The target is an anti-sigma factor antagonist from Actinomadura, or possibly one domain of it. The binding site is a mostly helical patch of its surface, and the binder is a 77-residue minibinder.

Target sequence: MTVQVTDLDGYALVTATGSIDYHTHQLLADHLDRAVEATRLAVIVDMTHVDFCDSSGLNALARAYRHTQARGTSLIATGLQDRVQRVFTITGLGHGVHVLPDIHTAVRWLETGTRSPA

Starting binder: MLSVKEFIEIAKEIRAGRSAYGLYVFMFRMEHSENPEVAAIGSRYADRHEELGIESYKDNMAMLELVLAELEAAKNN

Computed backbone of the complex, before any changes:
């Protein structure tokens, strides 16, 4: 699994590739923590190339969400494959983490919807 | 959407090993409940989970028992 972080002037893009599981979830969590600290508005997690996400991966996302809420920012997940989307639905993670189809939609959502703190 | 009774049923399924939820994600879902009592329990135990550095299966199950007890008390109010 690989993770890249790109700073986009007020929001951070975290791009994950591969499987998020017991062996790899900490790599994602570490990058998410850094992205949350660096951003003013939101962290976007692009999961287009994530083919598997177990409970350890869901925990990492839930923790990152709580950290964004503490700072008055948001966590957005994009590009969920069907298998991962079903897990988000079953667990209710999408009630906090905003799920949008792609990075472009996420950026537009942030730019056109003026966000209020928490 | 979920009632206190439904949250209790989910907690029991996690305890029995029959649910896809882990404790932390379960508390996350509680925190986002429309029921303010459930939300407060979820928020409090998520904070405590992080503060205590809960990692092991045994410690997660022990905390789950505390969460379940608070949900049962909330059901009876």
């Amino acid at each position: 699994m690989t993770v890249q972080v790109t700073d986009l002037d007020g929001y951070a893009l975290v791009t994950a590739t591969g499987s998020i599981d017991y062996h790899t979830h900490q790599l994602l969590a570490d990058h998410l923590d850094r992205a949350v600290e660096a951003t003013r508005l939101a962290v976007i997690v692009d999961m287009t190339h994530v083919d598997f996400c177990d409970s350890s991966g869901l925990n990492a996302l839930a923790r990152a969400y709580r950290h964004t809420q503490a700072r008055g920012t948001s966590l957005i997940a994009t590009g969920l494959q069907d298998r991962v989307q079903r897990v988000f639905t079953i667990t209710g993670l999408g009630h906090g983490v905003h799920v949008l189809p792609d990075i472009h939609t996420a950026v537009r959502w942030l730019e056109t919807g003026t966000r209020s703190p928490a | 959407m979920l009632s206190v009774k439904e949250f209790i049923e989910i907690a029991k399924e996690i305890r029995a090993g029959r649910s896809a939820y882990g404790l932390y994600v379960f508390m996350f879902r509680m925190e986002h409940s429309e029921n303010p009592e459930v939300a407060a329990i979820g928020s409090r135990y998520a904070d405590r989970h992080e503060e205590l550095g809960i990692e092991s299966y045994k410690d997660n199950m022990a905390m789950l028992e505390l969460v379940l007890a608070e949900l049962e008390a909330a059901k009876n109010n």

One side of the site runs from the target's S55 to Q69 and includes L58, A62, Y65 and the arginines R63 and R66. The other runs from I90 to G96. The binder faces them with a loop around position 21, its second helix (positions 24 to 32) and its third (43 to 50). Throughout, residues numbered 55 or above belong to the target, and lower numbers to the binder.

Nothing here is measured in a lab: the structures are computed, and each effect is judged from a model's assessment of the interface. Each step makes one or more replacements in the reference, the best design so far.

## Step 1: F28W

Set against the starting design, the F28W variant is predicted to bind less well. The binder's F28, in helix 2, rests against the target's A62, Y65 and L93. With tryptophan there is no reliable model of the complex, so a poor fit of the larger ring in these surroundings is only a guess. Phenylalanine stays.

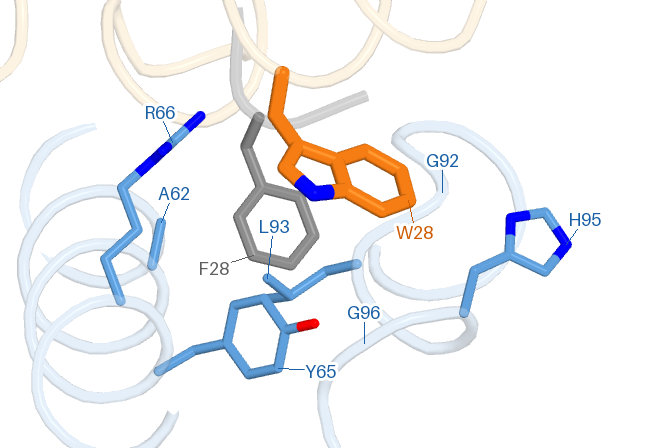
F28W near the target's A62, Y65 and L93, with the old side chain in gray, the new one in orange and target residues in blue. Only one of the repeated predictions is pictured each time, with dashes for its possible hydrogen bonds; only those that persist from model to model count as bonds in the text.

## Step 2: D47Y

Once D47Y is introduced, the design becomes a weaker predicted binder. D47, in helix 3, forms a salt bridge with the target's R66. Tyrosine removes the negative charge and adds bulk, and either could explain the loss, though the variant cannot be placed with confidence. Aspartate is kept.

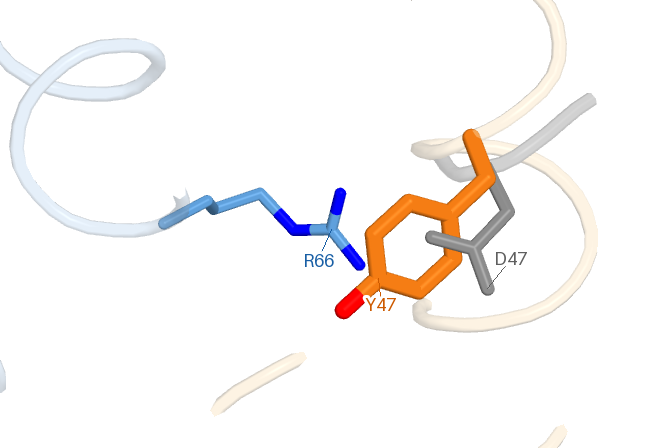
D47Y, laid onto the earlier design's pose, beside the target's R66.

## Step 3: Y21F

If Y21F is introduced, binding is expected to stay about the same. The loop residue Y21 lies against the target's T91 and hydrogen bonds to the backbone of I90 and T91. Phenylalanine gives up those bonds but keeps the ring contact, suggesting that the hydroxyl adds little. The reference is unchanged.

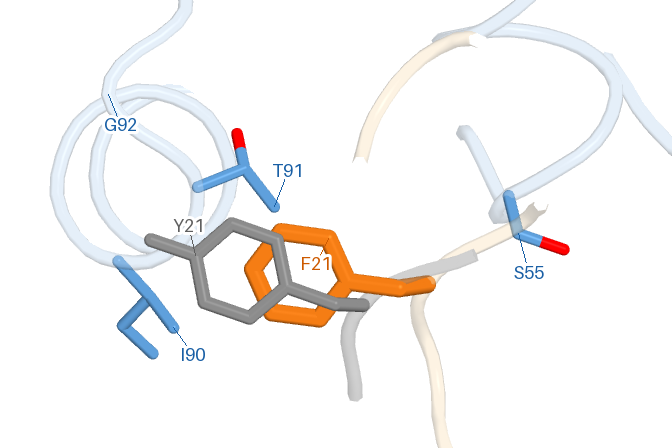
Y21F with the target's I90, T91 and G92.

## Step 4: H32Y/E50D

Versus the reference, H32Y/E50D binds better in the model. E50, in helix 3, only grazes the target's R63, R66 and H67, whereas the shorter aspartate forms salt bridges with both arginines. In helix 2, H32 sits against Y65 and H95, while the new tyrosine merely brushes Y65 and G96. The binder's V25 also picks up A62.

Better charge pairing is a plausible explanation, but the two replacements arrive together and neither can take the credit alone. Both are carried forward.

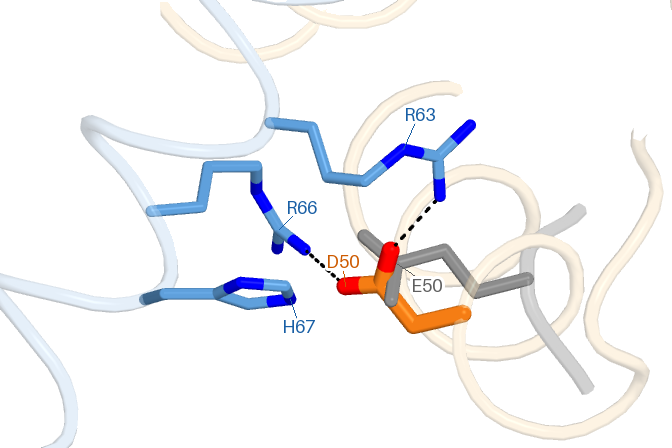
E50D with the target's R63, R66 and H67.

## Step 5: G22S

The G22S variant proves superior to the reference in predicted binding. Glycine at this loop position hardly reaches the target's S55 and N59, while serine offers a hydroxyl and hydrogen bonds to N59. Nearby contacts shift too: V25 trades A62 and a backbone bond to N59 for contact with T91, Y24 loses a hydrogen bond to R66, and R29 and E31 settle against H95 and R66, respectively.

The serine's bond, perhaps helped by a less flexible loop, seems to outweigh the losses. S22 joins the reference.

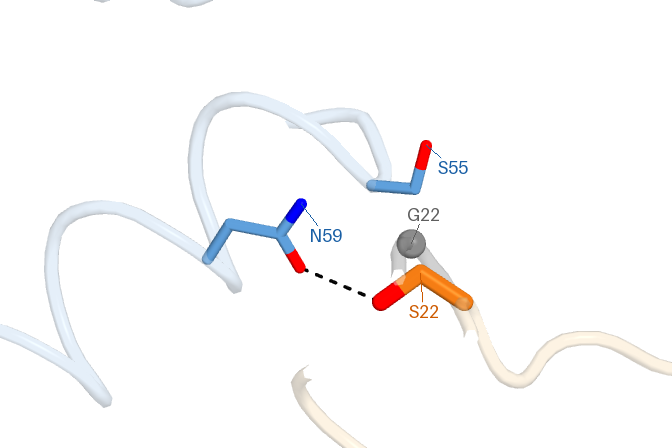
G22S with the target's S55 and N59.

## Step 6: V25A/F28Y

With V25A/F28Y, the design becomes a much weaker predicted binder. In the reference, V25 touches the target's L58, N59 and T91, and F28 lies among A62, Y65, R66, L93 and G96. Alanine trims away nonpolar surface, and tyrosine brings a hydroxyl into a largely nonpolar spot. Either might hurt, but no dependable complex emerges to show how. Both are dropped.

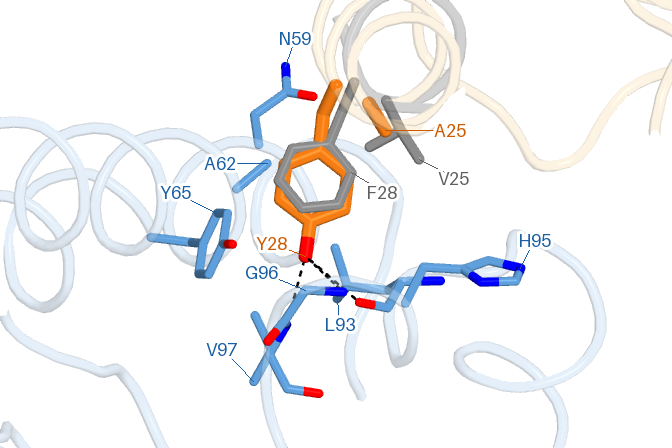
V25A/F28Y with the target's N59, A62, Y65 and L93.

## Step 7: E31V

If E31V is introduced, binding is predicted to weaken sharply. E31, in helix 2, lies along the target's R66 and forms a salt bridge with it. Valine, short and uncharged, makes no lasting contact with the target. F28 also loses R66, and D50 loses some contact with R63.

Y32 gains a hydrogen bond to Y65 and contacts with H95 and G96, but these apparently cannot replace the charge pair. Glutamate stays.

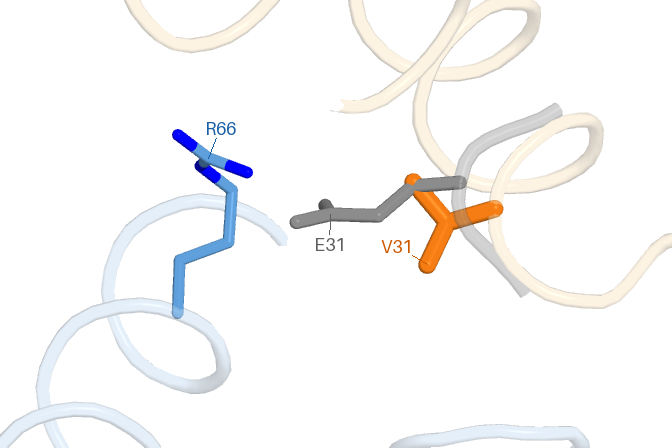
E31V beside the target's R66.

## Step 8: A46P

Versus the reference, A46P is modelled to bind far worse. A46 sits in helix 3, against the target's R66. Proline lacks the backbone NH that a helix relies on, so it may distort the segment that also carries D47 and D50. The model finds no convincing arrangement to confirm this, and alanine is retained.

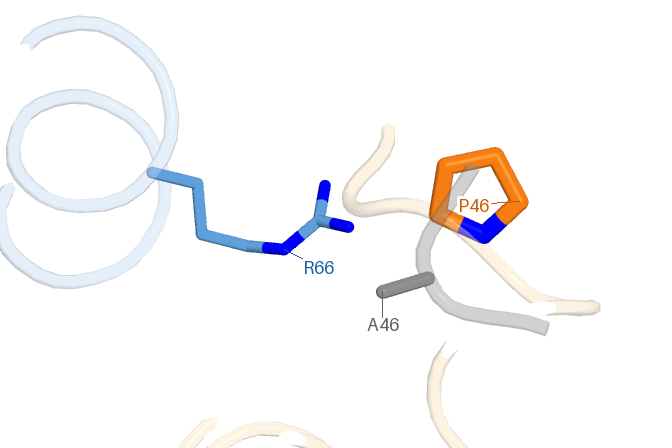
A46P, laid onto the earlier design's pose, beside the target's R66.

## Step 9: F28W

Set against the current reference, the F28W variant is far superior in predicted binding. Tryptophan keeps the phenylalanine's contacts with the target's A62, Y65, R66, L93 and G96, and extends to G92. Y32 now leans on R66 and Q69, while R29 lets go of H95. Glycines leave room on a protein surface, and the broad indole ring appears to use it.

This same replacement was unfavorable in step 1. The binder has since acquired S22, Y32 and D50, so the value of tryptophan evidently depends on one or more of them. W28 is carried forward.

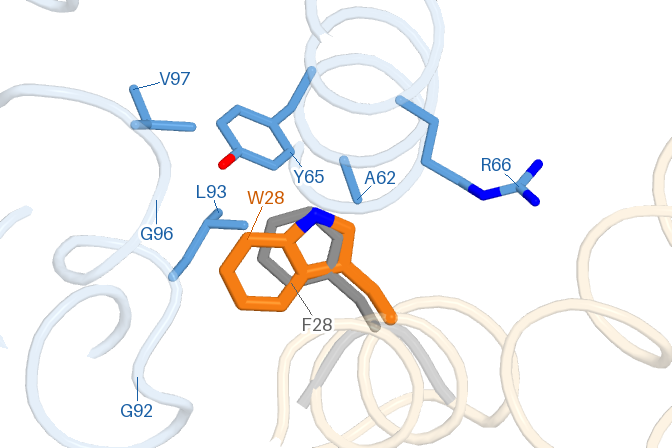
F28W with the target's A62, Y65, R66, G92, L93 and G96.

## Step 10: S43G/A46L

Once S43G/A46L is introduced, the design becomes a weaker predicted binder. Position 43, in helix 3, only skims the target's R66 as either serine or glycine. Leucine at 46 still touches R66, but Y24, W28 and E31 stop nestling against it, and Y24 gains a hydrogen bond to R63. The larger side chain may be crowding R66 away from its other partners. Neither replacement is kept.

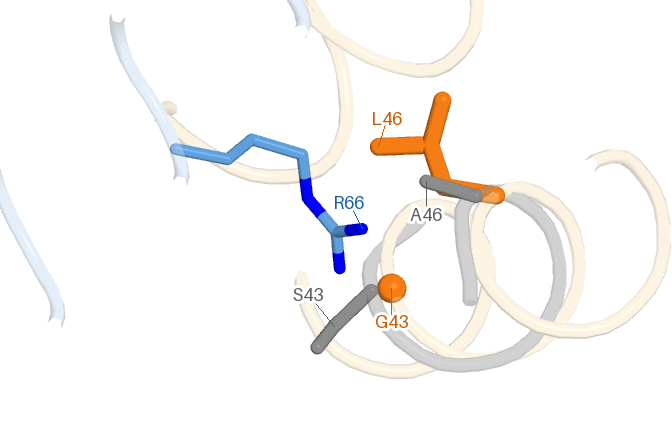
S43G/A46L around the target's R66.

## Step 11: W28L/S43Q

If W28L/S43Q is introduced, binding is expected to fall steeply. Leucine holds on to the target's A62, Y65 and R66 but falls short of G92, L93 and G96. E31 and Y32 lose packing against R66, and Y32 also loses Q69. Glutamine at 43 is as peripheral as serine was, so the smaller residue at 28 is the likelier cause, though it is not tested alone. The reference stands.

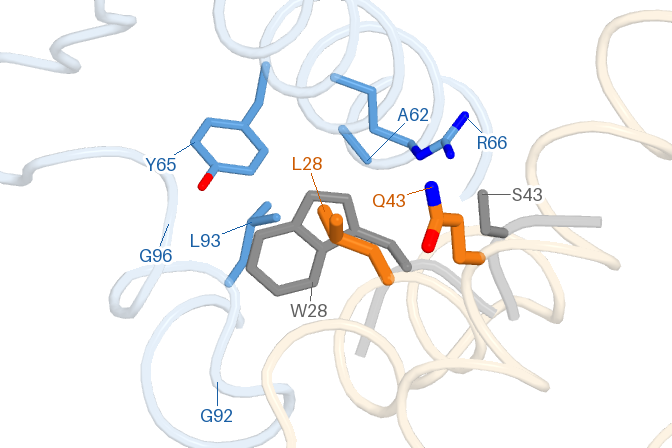
W28L/S43Q with the target's A62, Y65, R66, G92, L93 and G96.

## Step 12: A46L

Versus the reference, A46L by itself binds far worse in the model. Leucine touches the target's R66, as alanine does, but Y24, W28 and Y32 all lose their contact with that arginine. This supports the idea of crowding. The penalty is milder in step 10, so glycine at 43 may offer some relief, although its contacts do not show how. A46 stays.

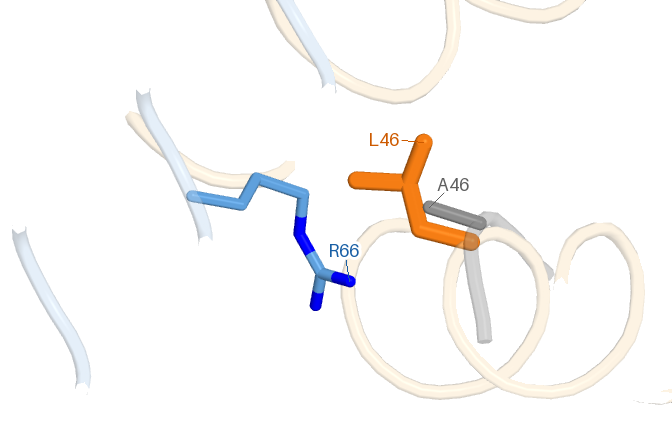
A46L beside the target's R66.

## Step 13: Y21F

The Y21F variant is indistinguishable from the reference in predicted binding. Phenylalanine loses the hydrogen bond to the backbone of the target's T91 and still lies against that residue. As in step 3, the hydroxyl looks dispensable. With nothing gained, tyrosine remains.

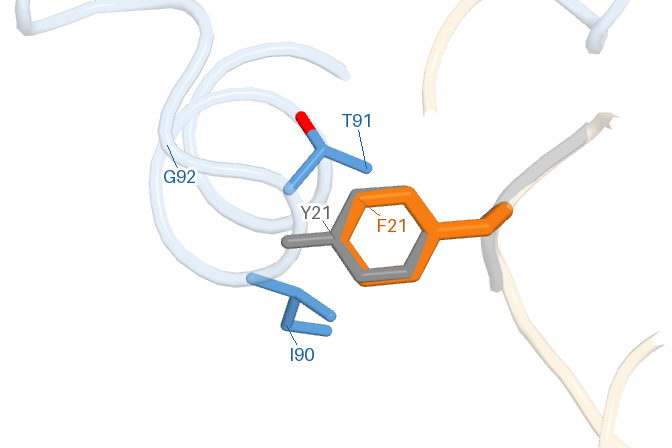
Y21F with the target's I90, T91 and G92.

## Step 14: Y21H/S22H

With Y21H/S22H, the design becomes a far weaker predicted binder. The pair puts a smaller, more polar ring where Y21 meets the target's T91, and a bulky one where S22 bonds to N59. The variant has no trustworthy bound structure, and the two effects cannot be separated. Both replacements are discarded.

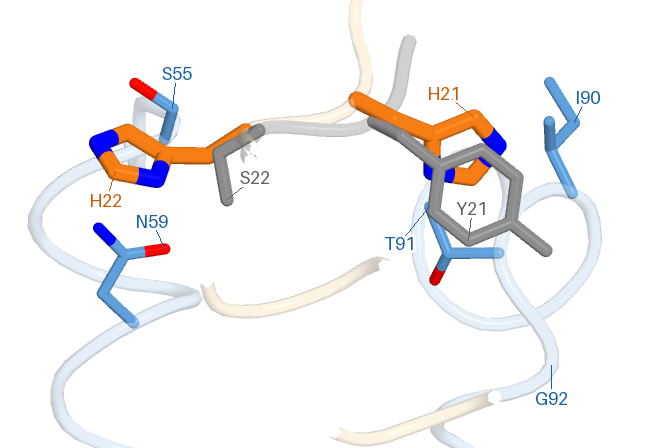
Y21H/S22H, laid onto the earlier design's pose, with the target's N59 and T91.

## Step 15: H49Q

If H49Q is introduced, binding is predicted to drop substantially. H49, in helix 3, makes only glancing contact with the target's R63, yet the glutamine variant cannot be reliably positioned on the target. The contacts do not explain so large an effect. Histidine is kept.

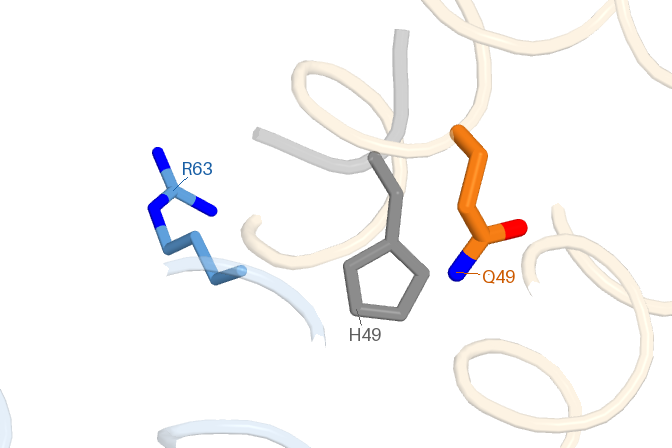
H49Q near the target's R63.

## Step 16: W28F/R29H

Versus the reference, W28F/R29H is computed to bind far worse. Phenylalanine no longer reaches the target's G92, and Y32 loses R66 and Q69. Histidine at 29 keeps the arginine's contact with G92, adds T91 and H95, and hydrogen bonds to the T91 backbone, while V25 gains N59.

Undoing step 9 could account for the loss despite these new contacts, so the histidine's own effect is unknown. The reference is unchanged.

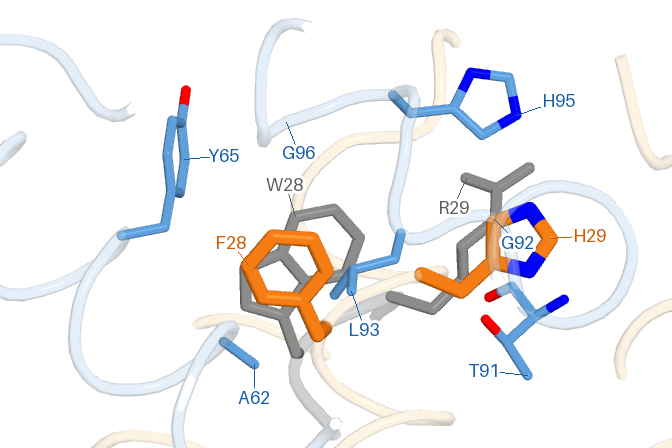
W28F/R29H with the target's A62, Y65, T91, G92, L93 and H95.

## Step 17: W28F/Y32H

The W28F/Y32H variant is far inferior to the reference in predicted binding. Both positions return to their starting residues. F28 lacks the tryptophan's contacts with the target's R66 and G92. H32 hydrogen bonds to Y65 and touches H95 and G96, leaving R66 and Q69 behind. E31 also loosens against R66, while V25 gains N59.

The thinner cover around R66 may matter, but the histidine's share cannot be separated from the loss of tryptophan. W28 and Y32 stay.

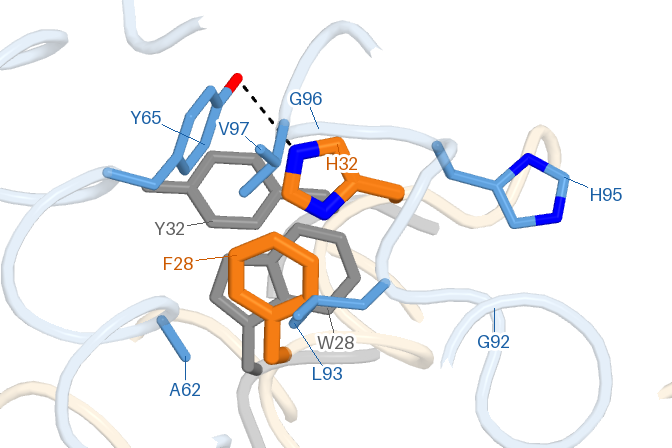
W28F/Y32H with the target's A62, Y65, G92, L93, H95 and G96.

## Step 18: R29Y

Once R29Y is introduced, the design becomes a much weaker predicted binder. R29, in helix 2, rests against the target's G92, whereas tyrosine only brushes T91. A stiff ring may be unable to follow the surface as the flexible arginine does, though this small change in contacts hardly accounts for the size of the drop. Arginine is retained.

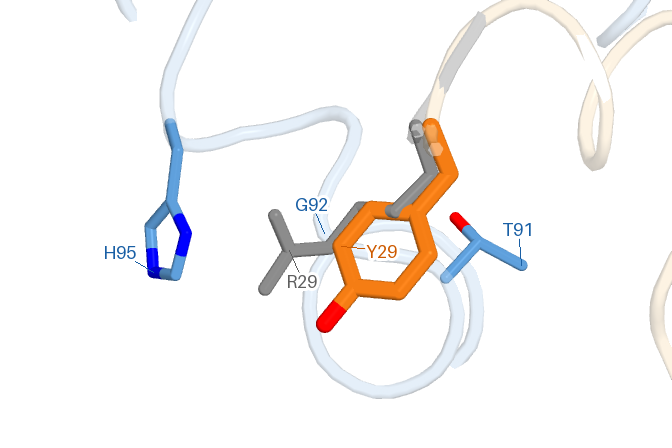
R29Y with the target's T91, G92 and H95.

## What the target wants

The best design overall comes from step 9. It carries G22S/F28W/H32Y/E50D, has a confidently modelled interface and is predicted to bind far better than the starting design.

Final binder: MLSVKEFIEIAKEIRAGRSAYSLYVFMWRMEYSENPEVAAIGSRYADRHDELGIESYKDNMAMLELVLAELEAAKNN

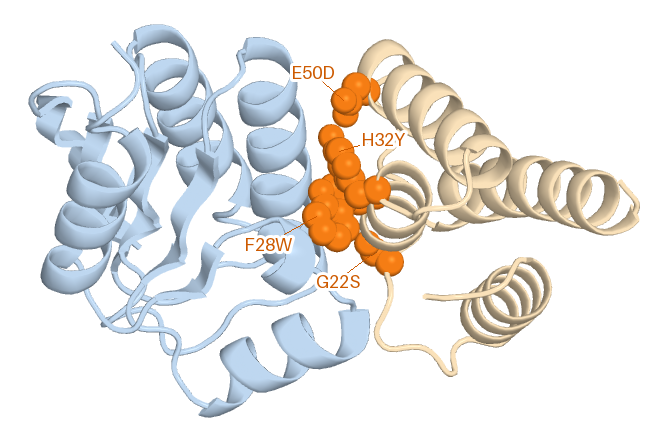
The final complex, with the target in pale blue, the binder in pale orange and the side chains that differ from the start as orange spheres.

The predictions favor a binder built around the target's R66. Acidic side chains at binder positions 31, 47 and 50 pair with it, and D50 also reaches R63. The rings of Y24, W28 and Y32 lie against the same arginine, with a small alanine at 46 apparently leaving it room.

At position 28, they favor a large aromatic side chain spanning from the target's A62 and Y65 to G92, L93 and G96. Tryptophan does best, but only in the design that already has S22, Y32 and D50. Toward the loop, the preferred design has a small hydrogen-bonding serine at 22 for N59, valine at 25 against L58 and T91, and either tyrosine or phenylalanine at 21.

The predictions argue against swapping the acids at 31 or 47 for uncharged residues, placing leucine or proline at 46, or shrinking W28. They also favor keeping R29 and H49, even though both make only modest contact with the target.